A binder for the GyrI-like small molecule binding domain-containing protein from Bacteroidota had to cover a chemically mixed surface. Its strands placed leucines and aromatic rings beside polar and charged side chains, so burying the hydrophobic groups also meant accommodating neighbors that would otherwise interact with water. All structures and outcomes here were computed, and each judgment of binding came from a prediction of the interface, not a measurement.

Target sequence: MNTEKYPYIKADVSAQFKFESRGPNGAIKKMVIYKLLGTLADETLLFNLGFGDYNEMEESYNDLTVSNNEDRLKVLATVAGTVMEFTAPYEKIAIHAVGSTPSRTRLYQMGINAYREEIETHFKILGYSDDCWQEFKSGINYEAFLAIKK

Starting minibinder, 63 residues: MFEELKKKFEEKKDSYIESGGDPSKLKNILAFLQEVTDSPDDEDGKVGSIKLFSEILDNVIAQ

Co-folded model of the target and the binder:
């Protein structure tokens, strides 16, 4: 429950959340963006969660590869906070996230594990493994993630 | 694996449009499928994603 987060600003034009990560190399601008993918059969809206730097979206996740970096957990808490804020006005919504590299996939999994109790209060979490979407469990490496609002 | 699922997805999409389906209902998912296709990503994550895209397409086809 104890989560430190960076302050973020929701952009009015789209479902975008901006914040700055602070560390030894100065401020690094981060963005979380939600893009509508479509509607599932039960009327659930499916959005994709994208996360990265303004100019390094594909490479931004490498900035978080330093082990034991407290900033990495703080960044993930901030992303989790944007999920809660973005999904709050929706009755039926699901959030999809997929890592383009093993490091990015592990980063998402670390965030889910670190804030699991808070997330699972409002969401059913699925992970993709063994050719299927299955209930998220600790100790299993997943290739993609799905958070379905309860 | 991904390429096979993508081919099946595209076949369903083409059939929907040929039968008079509304292409604008597929705009968002087609744009994202293109992003996934062009990504230098690992194939396994792409497979999970396109299975969800196929469920969305099936919903569009069913009305």
């Amino acid at each position: 429950m104890n989560t430190e987060k960076y302050p973020y600003i929701k952009a009015d034009v789209s479902a975008q959340f901006k914040f700055e990560s602070r560390g030894p190399n100065g401020a690094i601008k981060k963005m979380v963006i939600y893009k509508l993918l479509g509607t599932l059969a039960d009327e659930t809206l499916l959005f994709n969660l994208g996360f990265g730097d303004y100019n390094e979206m594909e490479e931004s996740y490498n900035d978080l590869t330093v082990s034991n970096n407290e900033d990495r957990l703080k960044v993930l808490a901030t992303v989790a906070g944007t999920v809660m804020e973005f999904t709050a006005p929706y009755e039926k919504i699901a959030i999809h996230a997929v890592g383009s590299t093993p490091s990015r996939t592990r980063l998402y999994q670390m965030g889910i594990n670190a804030y699991r109790e808070e997330i699972e209060t409002h969401f059913k979490i699925l992970g993709y493994s063994d050719d299927c979407w299955q209930e998220f469990k600790s100790g299993i490496n997943y290739e993609a993630f799905l958070a379905i609002k309860k | 694996m991904f390429e096979e699922l993508k081919k099946k997805f595209e076949e369903k999409k083409d059939s929907y449009i040929e039968s008079g389906g509304d292409p604008s209902k597929l705009k968002n998912i087609l744009a994202f499928l293109q992003e996934v296709t062009d990504s230098p990503d690992d194939e396994d994550g792409k497979v999970g994603s396109i299975k969800l895209f196929s469920e969305i397409l099936d919903n569009v086809i069913a009305q």

The starting binder met the site with its second and third helices and the loop between them. Binder Phe32, Leu52 and Ile56 made hydrophobic contacts, while binder Ser49 and Lys51 hydrogen-bonded to target His96 and Tyr128, respectively. Each round compared a variant with the parent, the best design up to that point.

Round 1 combined Val47 to Glu and Phe53 to Gln in helix 3, where the original residues grazed target Tyr128 and Leu37, respectively. The pair was predicted to be strongly unfavorable for binding and was discarded. No reliable pose emerged. Polar groups may have been costly beside these largely hydrophobic partners, but the two effects could not be separated.

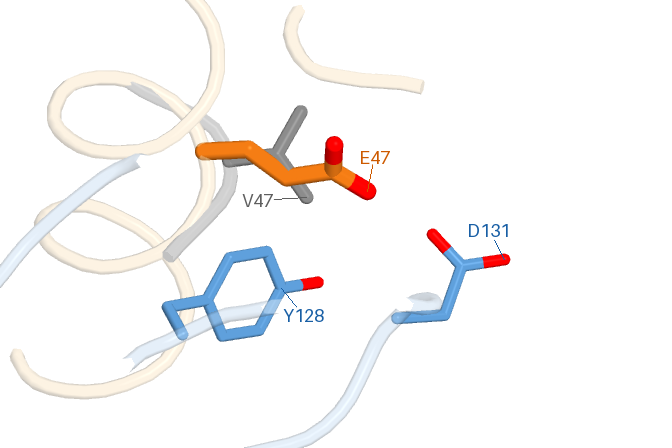
Val47 to Glu, overlaid on the parent's pose near target Tyr128 and Asp131, with the old side chain gray, the new one orange and target residues blue. These views use one predicted model apiece and draw its polar contacts as dashes; a bond that most other predictions lack is treated as absent in the text.

Round 2 changed Asn28 to Tyr in helix 2, at a position in slight contact with target Leu36 and Leu37. The substitution greatly weakened predicted binding, and Asn28 stayed. The binder could not be placed with confidence, possibly because the ring needed more room than the target strand allowed.

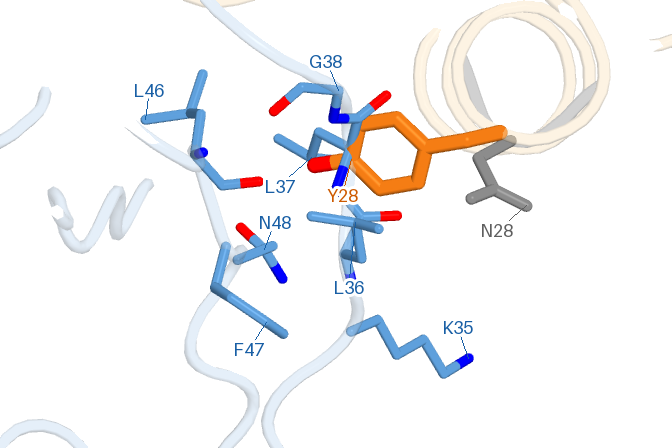
Asn28 to Tyr, overlaid on the parent's pose beside target Leu36 and Leu37.

Round 3 tested Met1 to Tyr at the binder's amino terminus, which only brushed target Asp131. According to the prediction, the variant was about as good at holding the target, so the parent was retained. Tyrosine made the same marginal contact, suggesting that this position contributed little.

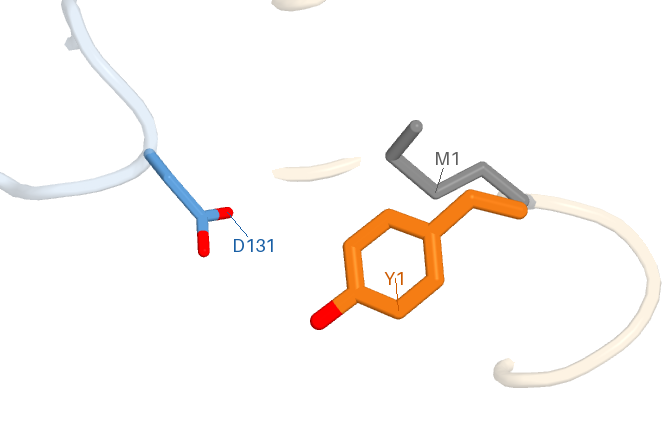
Met1 to Tyr near target Asp131.

Round 4 introduced Gly48 to Ile in helix 3, where the glycine backbone hydrogen-bonded to target Trp133. Per the model, this probably lowered affinity by a large margin, and glycine was kept. The complex had no dependable arrangement. A branched side chain likely prevented the close approach of the helix that glycine permitted.

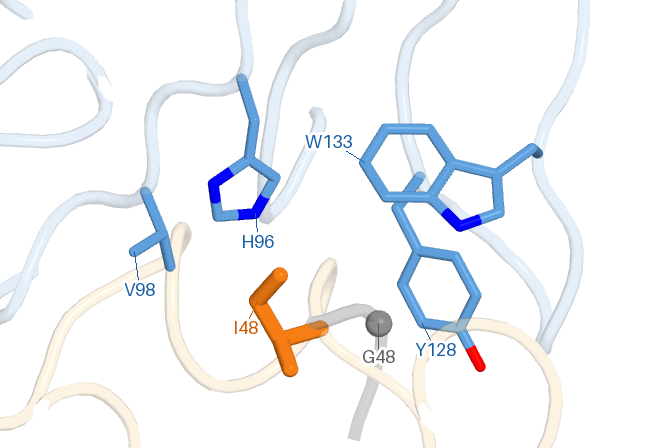
Gly48 to Ile, overlaid on the parent's pose among target His96, Val98, Tyr128 and Trp133.

Round 5 changed Ser39 to Tyr in the binder's loop, which touched target Ser100 lightly at this point. Our model estimated that binding was sharply diminished, and the substitution was dropped. With the pose uncertain, crowding between the two loops was only a plausible explanation.

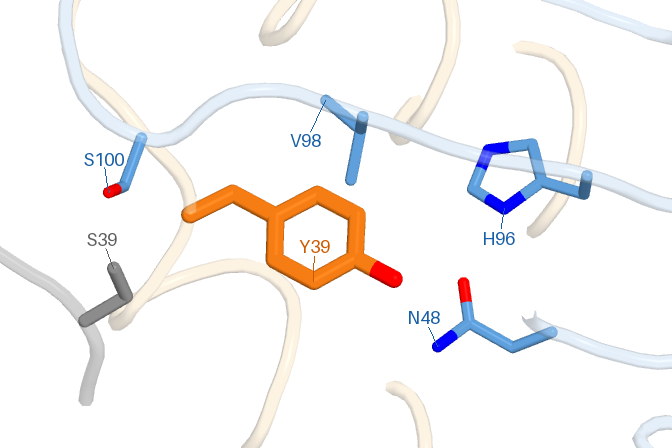
Ser39 to Tyr, overlaid on the parent's pose near target Val98 and Ser100.

Round 6 tested Pro40 to Asn at the next loop position, which had no consistent target contact. The modeled complex suggested much tighter binding, and the variant became the parent. Asn40 formed a backbone-to-backbone hydrogen bond with target Ser100, and binder Ser39 now rested against that same residue. Proline lacks an amide hydrogen and restricts backbone geometry, so its removal probably let the loops pair.

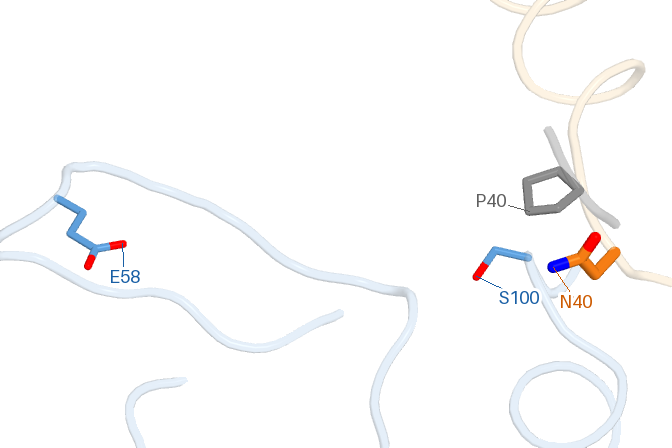
Pro40 to Asn with target Glu58 and Ser100.

Round 7 combined Asp44 to Gly and Phe53 to Leu in helix 3. The aspartate had lain against target Glu143, and the phenylalanine had skimmed target Leu37. The pair was predicted to be favorable for binding, and both were carried forward. Gly44 only grazed target Tyr128 and Glu143, while Leu53 kept the light contact with target Leu37.

Elsewhere, binder Asn28 settled against target Leu36 and Leu37, and binder Glu35 regained its initial salt bridge to target Lys35. Binder Ile29 lost its packing with target Leu37, and binder Asp41 drew away from target Thr101 and Glu143. Reduced repulsion between acids was a plausible cause of the gain, although neither substitution was tested alone.

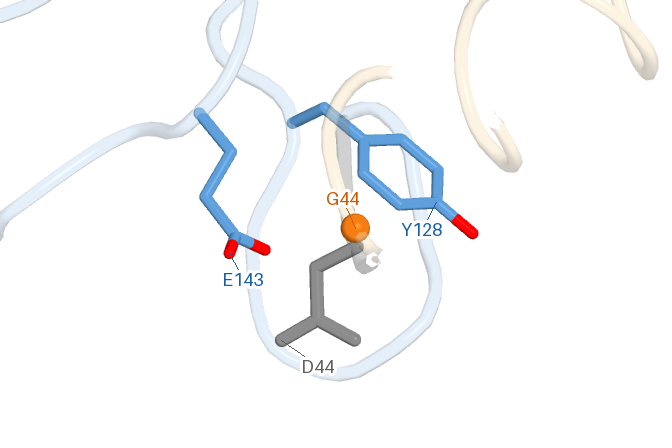
Asp44 to Gly beside target Tyr128 and Glu143.

Round 8 changed the new Gly44 to Lys, at the fringe of target Tyr128 and Glu143. The substitution weakened predicted binding and was not kept. Lysine lay against target Glu143 without an evident salt bridge, and binder Asp42 lost contact with target Pro102. Accommodating the long side chain may have disturbed the adjoining loop enough to outweigh any charge attraction.

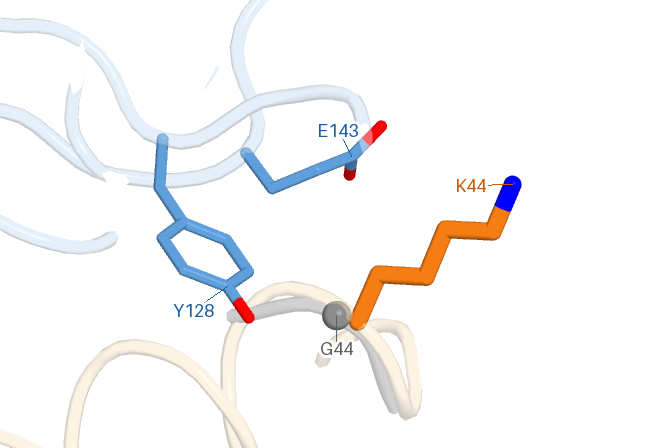
Gly44 to Lys beside target Tyr128 and Glu143.

Round 9 tested Leu52 to Ser in helix 3, where leucine nestled among target Leu46, His96, Trp133 and Leu146. According to the prediction, the binder became far worse at holding the target, so leucine stayed. No trustworthy pose was obtained. A small polar side chain presumably left this largely hydrophobic patch unfilled.

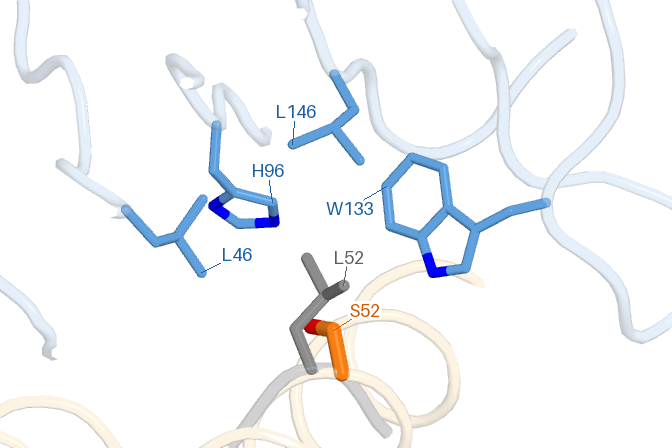
Leu52 to Ser among target Leu46, His96, Trp133 and Leu146.

Round 10 changed Glu55 to Tyr one helical turn farther along, where glutamate leaned on target Leu40. Per the model, this probably lowered affinity severely, and the parent stood. The binder's placement became uncertain, and the contacts did not explain why a ring was so poorly tolerated beside a leucine.

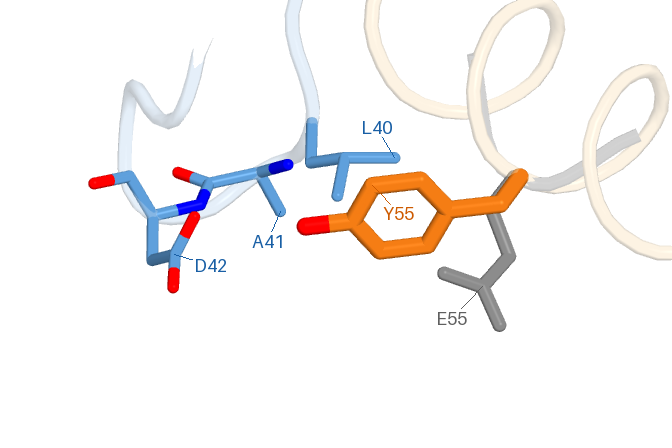
Glu55 to Tyr, overlaid on the parent's pose near target Leu40, Ala41 and Asp42.

Round 11 introduced Phe32 to Met in helix 2, whose ring sat against target Leu37, Asn48 and His96. Our model estimated that the substitution diminished binding, and it was set aside. Methionine retained the first two contacts but lost target His96, while the backbones of binder Gly44 and Gly45 gained hydrogen bonds to target Glu143. A flexible chain may have covered this surface less well than a flat ring.

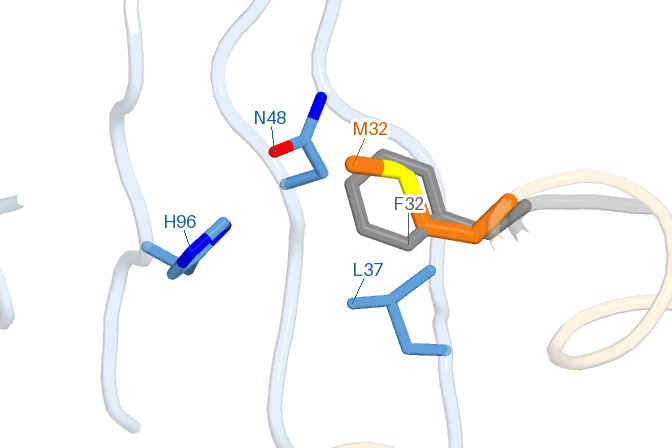
Phe32 to Met with target Leu37, Asn48 and His96.

Round 12 changed Phe32 to Asn, again removing the ring from target Leu37, Asn48 and His96. The modeling suggested much looser binding than the parent's, and phenylalanine remained. The variant had no well-defined pose. Asparagine was probably too short and polar to replace the ring's packing.

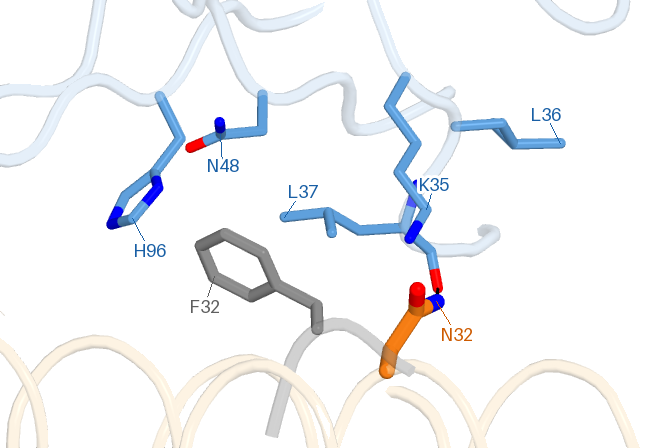
Phe32 to Asn with target Leu37, Asn48 and His96.

Round 13 tested Gly44 to Leu, where glycine made only glancing contact with target Tyr128 and Glu143. This was predicted to be unfavorable for binding, and glycine was retained. Leucine pressed against both residues, but binder Asp41 and Asp42 moved close to target Glu143, and Asp42 left target Pro102. As with lysine, added bulk appeared to displace the loop, here bringing like charges together.

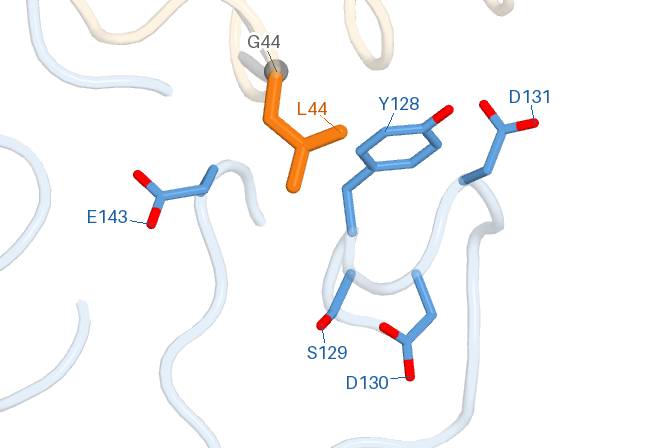
Gly44 to Leu near target Tyr128, Asp131 and Glu143.

Round 14 combined Phe32 to Trp and Ser49 to Tyr. The phenylalanine had contacted target Leu37, Asn48 and His96, and the helix 3 serine had hydrogen-bonded to that histidine. Together they greatly weakened predicted binding, and neither was kept. The complex could not be modeled reliably. Two enlarged residues may have crowded target His96, though either could have been responsible alone.

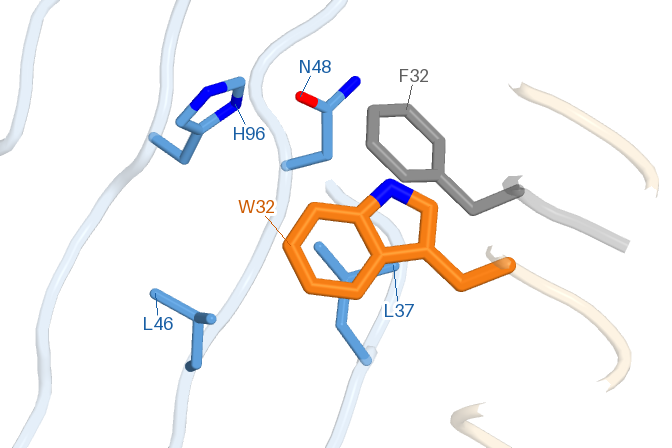
Phe32 to Trp with target Leu37, Leu46, Asn48 and His96.

Round 15 changed Lys51 to Arg in helix 3. Lysine lay along target Tyr128 and hydrogen-bonded both to it and to the backbone of target Asp131. According to the prediction, the variant held the target about equally well, leaving the parent unchanged. Arginine preserved both interactions with the tyrosine but lost the backbone bond, which suggested that this bond was dispensable here.

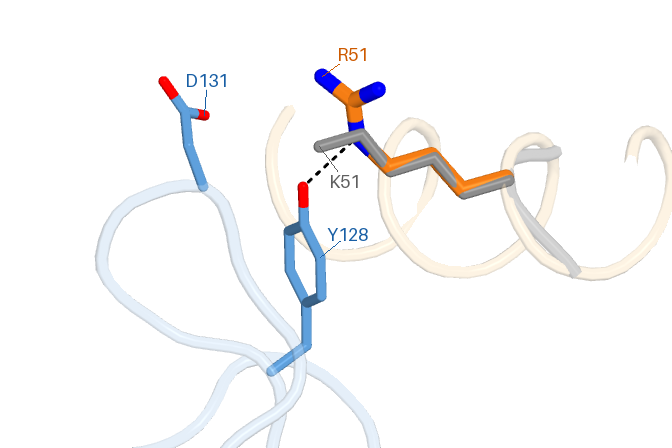
Lys51 to Arg beside target Tyr128 and Asp131.

Round 16 paired Asn28 to Asp with Ser49 to Val. Asparagine had rested on target Leu36 and Leu37 and hydrogen-bonded to the Leu36 backbone, while serine had bonded to target His96. Per the model, the pair probably lowered affinity steeply, and it was rejected. Both hydrogen bonds disappeared: Asp28 merely brushed the two leucines, and Val49 grazed target His96 and Val98. Binder Phe32 also lost its packing with target His96. Neither new side chain normally donates a hydrogen bond, a likely explanation, but their separate costs remained unknown.

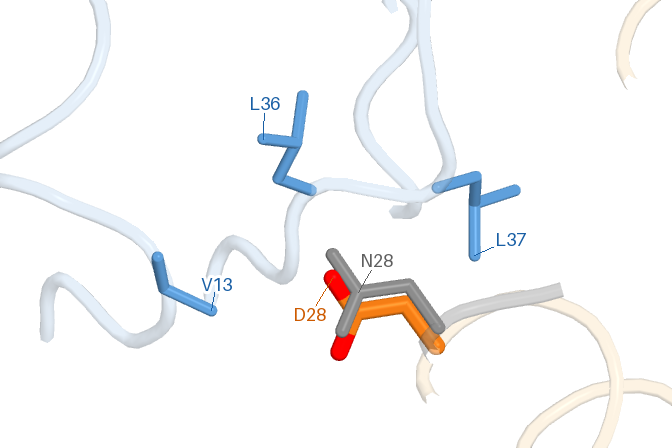
Asn28 to Asp near target Val13, Leu36 and Leu37.

Round 17 tested Phe32 to Tyr, adding a hydroxyl to the ring that faced target Leu37, Asn48 and His96. Our model estimated essentially unchanged binding, and the parent was kept. Tyrosine maintained the packing and added hydrogen bonds to target Asn48 and His96. These may only have repaid the cost of stripping water from the hydroxyl.

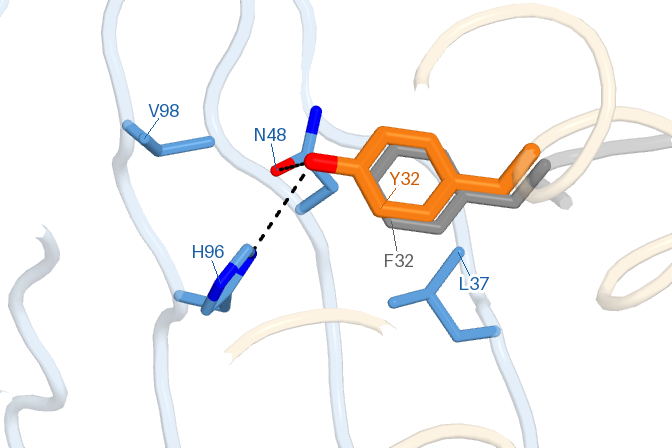
Phe32 to Tyr with target Leu37, Asn48, His96 and Val98.

Round 18 changed Phe32 to His, offering a smaller ring to the same target residues. The modeled complex suggested no appreciable change in binding, so phenylalanine again stayed. Histidine packed against target Leu37 and Asn48 but not His96, and the binder's Gly44 backbone gained a hydrogen bond to target Glu143. Methionine had produced similar contacts yet fared worse, so ring shape probably mattered more than reaching target His96.

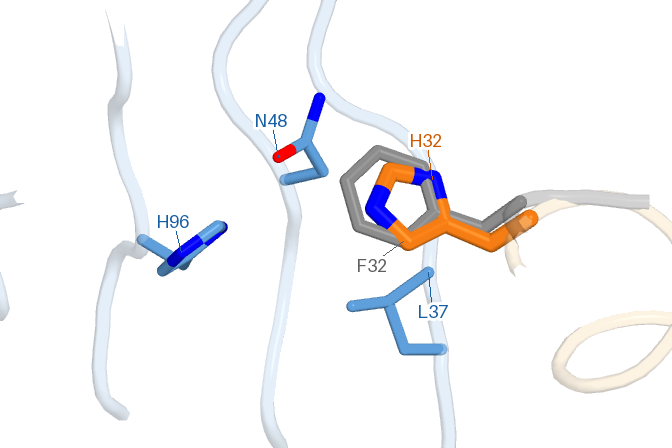
Phe32 to His with target Leu37, Asn48 and His96.

Round 19 introduced Asp41 to Met in the binder's loop, where the aspartate shared a backbone-to-backbone hydrogen bond with target Ser100. The substitution was predicted to be favorable for binding and was adopted. Methionine kept that bond and added packing against target Val98, while binder Asp42 came to rest on target Glu143. The gain probably came from covering a hydrophobic side chain without disrupting the paired backbones.

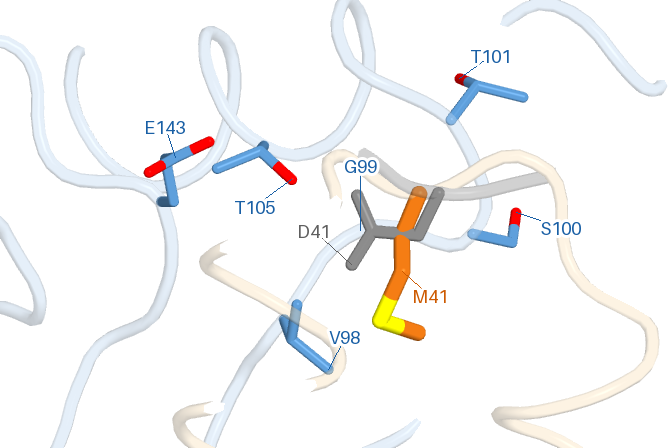
Asp41 to Met near target Val98, Ser100 and Glu143.

The round 19 variant was the best overall, with predicted binding far better than that of the start. It carried Pro40 to Asn, Asp41 to Met, Asp44 to Gly and Phe53 to Leu, and its interface was modeled with confidence, although binder Asp42 remained near the like charge of target Glu143.

Final sequence: MFEELKKKFEEKKDSYIESGGDPSKLKNILAFLQEVTDSNMDEGGKVGSIKLLSEILDNVIAQ

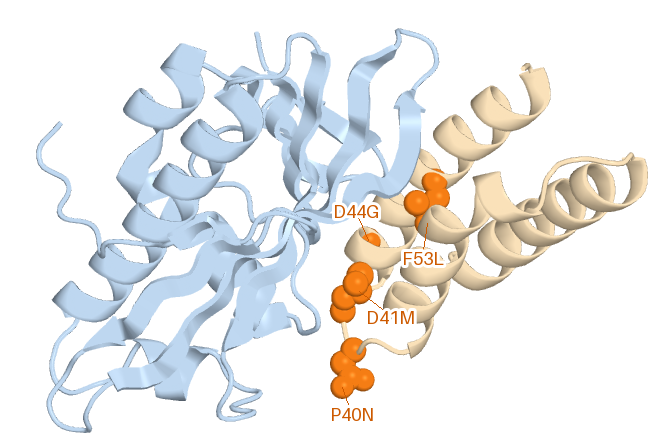
The final complex, with the target pale blue, the binder pale orange and side chains that differ from the start shown as orange spheres.

Taken together, the predictions favored a hydrophobic center with closely fitted polar contacts around it. On the binder, this meant leucine at position 52 for the patch around target Leu46 and Trp133, and a single aromatic ring at 32, where Phe, Tyr and His were comparable. They favored glycine at 44 and 48, a loop free to pair with the backbone of target Ser100, and methionine at 41 to cover target Val98. Either Lys or Arg at binder position 51 suited target Tyr128. The small hydrogen-bonding side chains of binder Asn28 and Ser49 also appeared worth keeping, although the serine was changed only in pairs.

The predictions disfavored proline at binder position 40, small polar residues at 32 or 52, bulk at 44 or 48, tyrosine at 28, 39 or 55, and polar replacements at 47 and 53 together. Extra contacts alone did not ensure better predicted binding, and they seemed most useful when they left the close approach of the helix and loop intact.